# Designing a minibinder against an Actinomycetes secretory lipase

The target was a secretory lipase from Actinomycetes.

Target sequence: MSITPLEQLDAPAVVARLGEFGIDAGRVVSGVQAFRVVYRTIAPDGAPTTASSLVAVPQTAPGGRLRLVSWQHGTSVYKAGAASMSAESSDRAVAYFFAAAGDVVSAPDYLGLGVGPGTHPYDHHESAVTASVDALRVARSVPGVVDKELDPKVLITGFSQGGPVTMALGKALHDGAEPTFRVGALAPIAGPYDFSGTVAAARSGKIAHATGYLAYLTVAWNRIHHLYDDPAEAFRPPYDHSVEALFDGTHPYEEIGSTLPTTLPELFTPTFLDQLQHPTGALHEALSAADATCDWASNVPVRIYHASGDLDVPVANAEFCRRALAEHGAVADVVQLGEMEHGDSMSAALPLVMDQFAAG

Starting binder sequence: MSEFDELLDELAEDLGVEPDEKGDVAIAAEKYLEERGITVEDAAEDIKDDNPELDDFQLFFKAFAELLKEFVAEQQ

All structures and binding effects described here were computed, and none was measured.

## Helix 4 and the target's N-terminal strand

The first variant was E13K+E30K+F57G. Binder Glu13 had no steady contact, Glu30 bonded to target Thr4 and Arg36, and Phe57, in helix 4, lay against target Pro5, Glu7, Gln8, Gln33 and Phe35. The variant ranked far worse than the start. No reliable pose emerged, and the substitutions could not be judged separately.

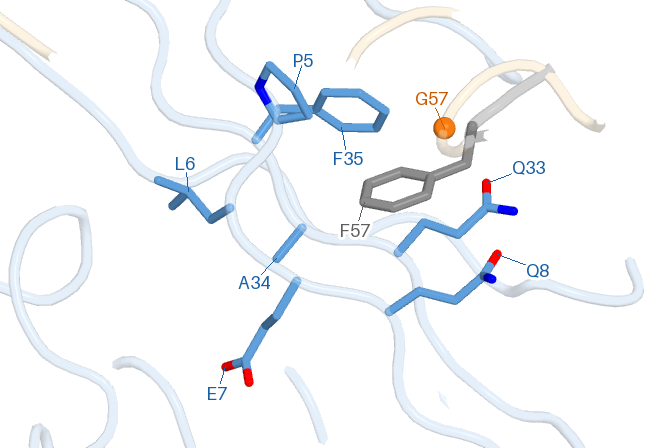
F57G laid onto the earlier pose near target Pro5, Gln33 and Phe35, with the old side chain gray, the new orange and the target blue. Each close-up shows one of several predicted models, with close polar atoms joined by dashes; the text goes by what most predictions agree on, which may be fewer bonds.

F57A alone shortened the side chain covering that patch. The predicted loss was large, again without a dependable pose. A methyl group probably could not fill the space left by the ring.

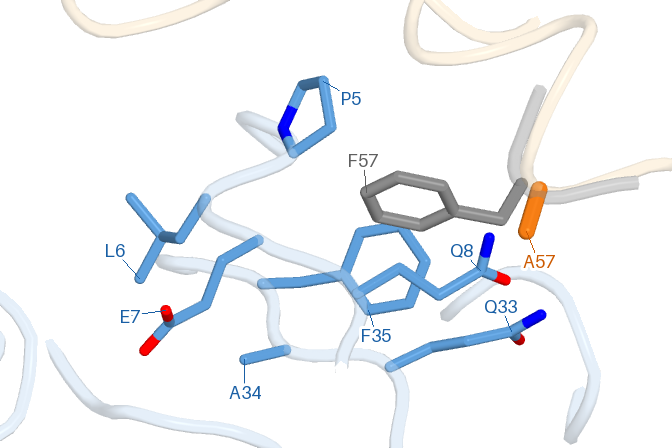
F57A laid onto the earlier pose beside target Pro5, Gln8 and Phe35.

## The surroundings of target Arg36

In F4E+E21N+F64Y, binder Phe4 of helix 1 had touched target Thr4 and Leu6, loop residue Glu21 had no steady partner, and Phe64 of helix 4 had rested on target Thr4 and Pro5. This variant was expected to be a much stronger binder and became the working design. Glu4 formed a salt bridge with target Arg36 and a backbone hydrogen bond with Leu6, while neighboring Glu3 bonded to the backbone of target Gln8. Tyr64 kept the old packing, and Asn21 made no steady contact. The new charge pair plausibly helped, although no substitution was tested alone.

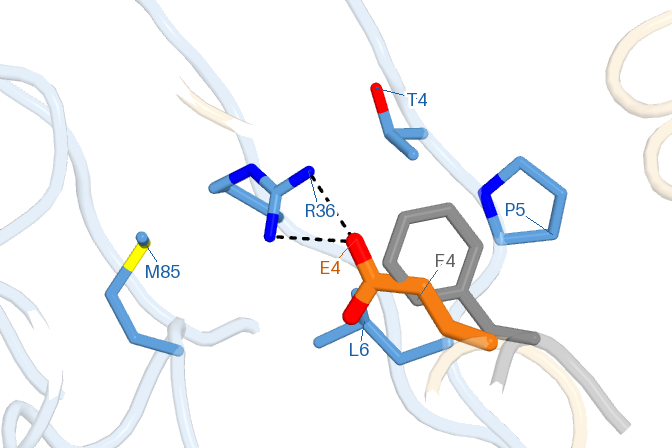
F4E beside target Thr4, Leu6 and Arg36.

D50E lengthened a helix 3 residue with no regular target contact. The ranking was essentially unchanged, and the working design stayed. Glu50 also made no contact, consistent with a position outside the interface.

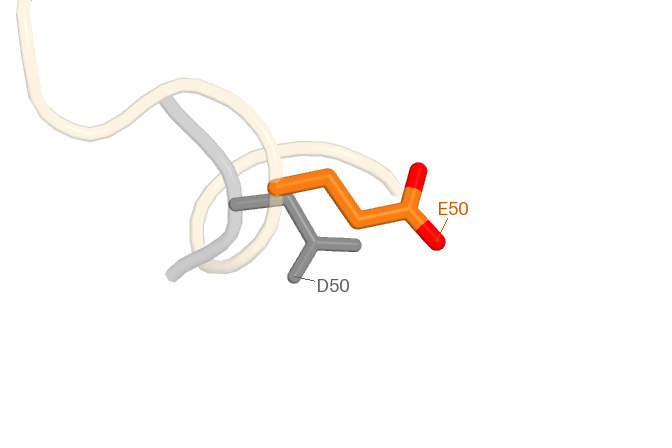
D50E, with no target residue near enough to be drawn.

E30H replaced the helix 2 glutamate that hydrogen-bonded to target Ser2 and Thr4 and paired with Arg36. The variant ranked worse and was set aside. His30 leaned against target Val38 and Val115, which apparently did not repay the lost polar bonds.

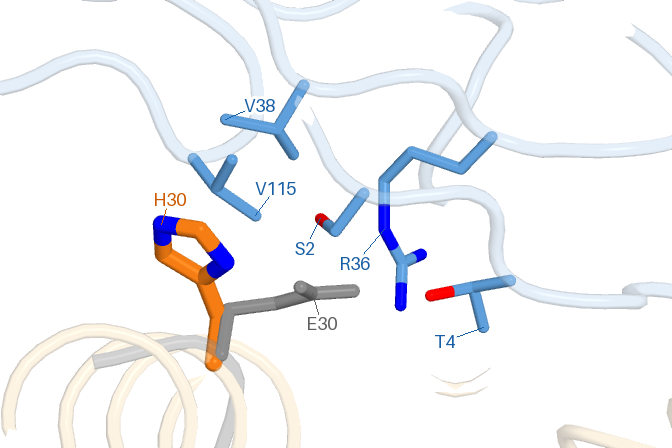
E30H among target Ser2, Thr4, Arg36, Val38 and Val115.

## Along target Pro5 to Gln8

F57G, now by itself, removed the ring from its usual patch, which in the working design included target Leu6. A far weaker binder was predicted, with no trustworthy pose. Glycine offers no side chain for packing and may also have loosened the helix.

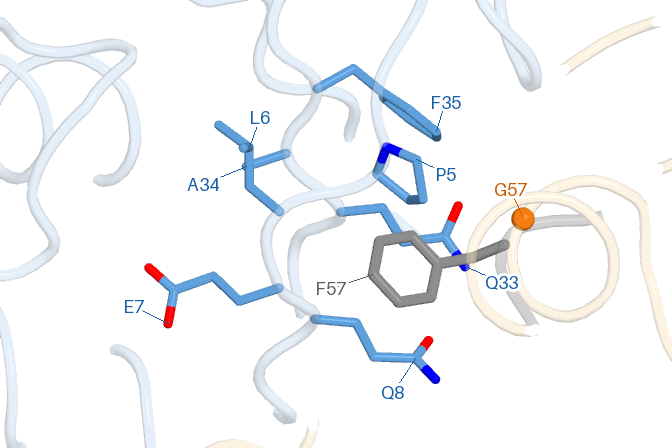
F57G laid onto the earlier pose near target Pro5, Leu6 and Phe35.

S2Y changed a residue in the binder's N-terminal loop that touched target Glu7. It brought a predicted gain and was carried forward. Tyr2 only grazed target Leu6 and Glu7. Elsewhere, binder Glu30 reached target Val115 and Glu3 lost its bond to Gln8, but the contacts gave no clear explanation for the gain.

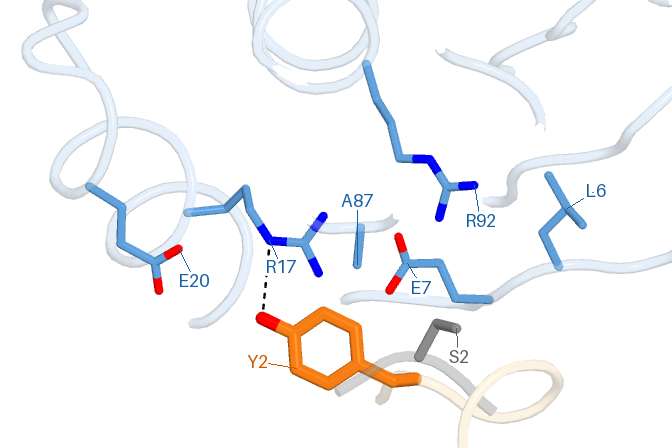
S2Y with target Leu6, Glu7 and Ala87 nearby.

Next came E3Y+F60A. Binder Glu3 only brushed target Leu6 and Glu7, while Phe60 of helix 4 lay on target Ile3, Pro5 and Pro143. The pair ranked better and entered the working design. Tyr3 packed against target Glu7 and Gln8 and hydrogen-bonded to Gln8, while Ala60 touched only Pro5. Binder Asp5, Ile27 and Val40 gained contacts with target Ala87, Ala80 and Pro5, respectively. Removing an acid beside Glu7 may have helped, as may a closer fit around the small alanine.

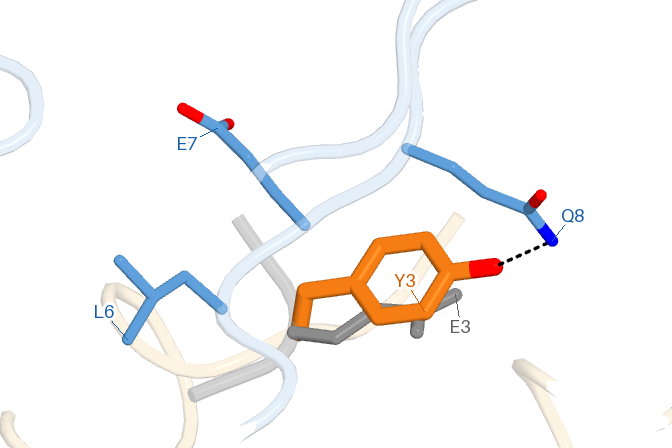
E3Y alongside target Leu6, Glu7 and Gln8.

## The face over target Pro5

F57A+F61P+Y64H altered three helix 4 aromatics that all touched target Pro5, with Tyr64 by then also hydrogen-bonding to Arg36. The combination ranked far worse. Its placement on the target was uncertain. F57A had been damaging alone, and a proline within the helix may have added strain.

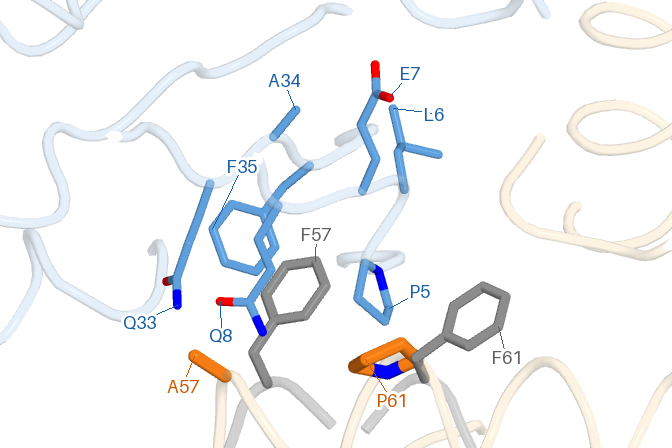
F57A and F61P laid onto the earlier pose around target Pro5, Gln8 and Phe35.

A60K put a long, charged side chain where alanine met target Pro5. The result was a large predicted loss. The binder adopted a different pose, with Lys60 scarcely reaching Pro5. Since phenylalanine had fitted here earlier, charge on a nonpolar surface seemed a likelier cause than size alone.

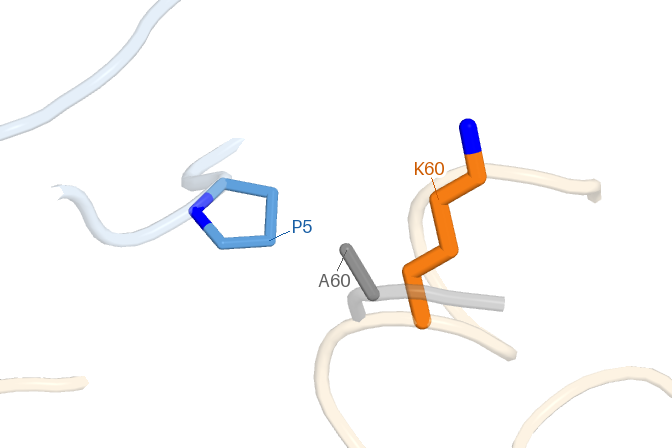
A60K next to target Pro5.

F57N+Y64F made the residue over target Pro5 and Phe35 polar and removed the hydroxyl that bonded to Arg36. The variant was expected to be a far weaker binder, and no pose was convincing. Losing Phe57 was the likelier cause, since designs with Phe64 had docked before.

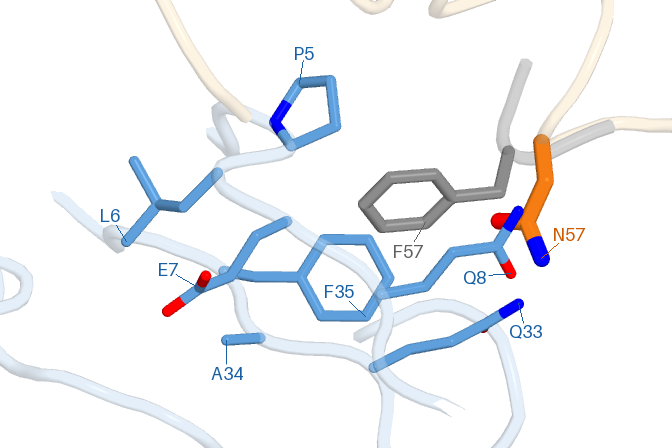
F57N laid onto the earlier pose near target Pro5, Gln33 and Phe35.

## Helices 1 and 2 and the target surface around Arg36

E4L+A60E+F61Y replaced binder Glu4, which engaged target Leu6 and Arg36, and two residues resting on Pro5. It ranked far below the working design. Leu4 kept the Leu6 contacts but formed no salt bridge, Glu60 and Tyr61 still touched Pro5, and binder Ile27 left target Lys79 and Ala80. Both the missing charge pair and the acid against proline could have contributed.

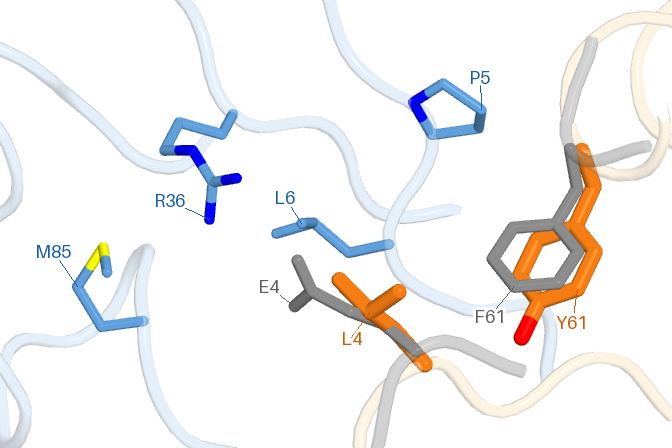
E4L and F61Y with target Pro5, Leu6 and Arg36.

E4Y+D5E exchanged the same glutamate along with binder Asp5, which touched target Ala87. A large loss was predicted. Tyr4 hydrogen-bonded to target Arg36, and Glu5 met Ser86 and bonded to the Ala87 backbone. However, binder Tyr64 lost its Arg36 bond and Ile27 again left Lys79 and Ala80. A neutral hydrogen bond was probably a poor replacement for the salt bridge, though D5E may have shared the cost.

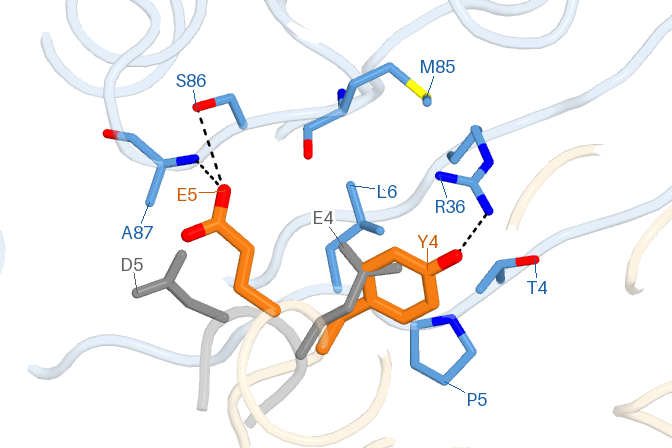
E4Y and D5E near target Leu6, Arg36, Ser86 and Ala87.

In D24E+E30K+F57K, binder Asp24 had skimmed target Ala80, Glu30 had engaged Thr4, Arg36 and Val115, and Phe57 had covered the patch around Pro5 and Phe35. This variant ranked far worse and had no credible pose. Lys30 would have faced a like charge at target Arg36, and Lys57 would have been ill-suited to the ring's site.

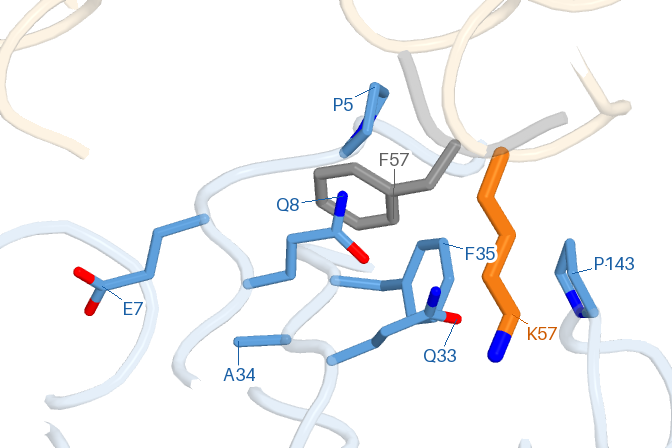
F57K laid onto the earlier pose beside target Pro5, Glu7 and Phe35.

## What the target favored

The best design carried S2Y+E3Y+F4E+E21N+F60A+F64Y. It ranked far better than the start, and its interface was modeled with confidence.

Final binder sequence: MYYEDELLDELAEDLGVEPDNKGDVAIAAEKYLEERGITVEDAAEDIKDDNPELDDFQLAFKAYAELLKEFVAEQQ

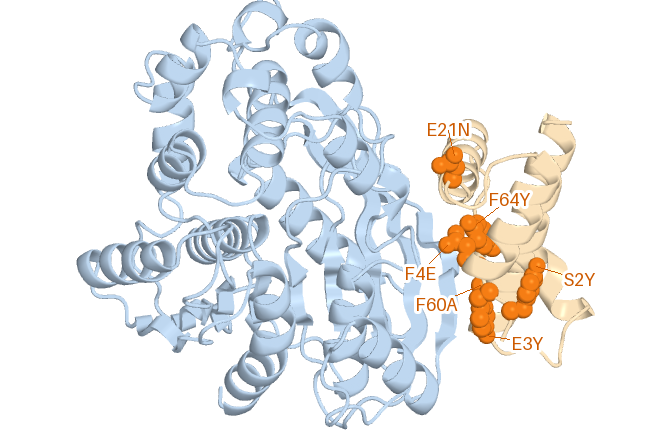
The final complex, with the target pale blue, the binder pale orange and the side chains changed from the start as orange spheres.

The predictions favored a nonpolar face over target Pro5, built from binder Val40, Phe57, Ala60, Phe61 and Tyr64. Phenylalanine at 57 mattered most clearly, as every variant without it lacked a reliable pose. They also favored glutamates at binder positions 4 and 30, both paired with target Arg36, which Tyr64 hydrogen-bonded as well. At the edges, binder Ile27 supplied packing near target Ala80 and Val115, and Tyr3 lay along Glu7 and Gln8, though its benefit was never isolated. Tyrosine was preferred to serine at position 2 for unclear reasons.

The predictions argued against small or polar residues at 57, charge at 60 (most clearly lysine), and giving up either acid beside target Arg36.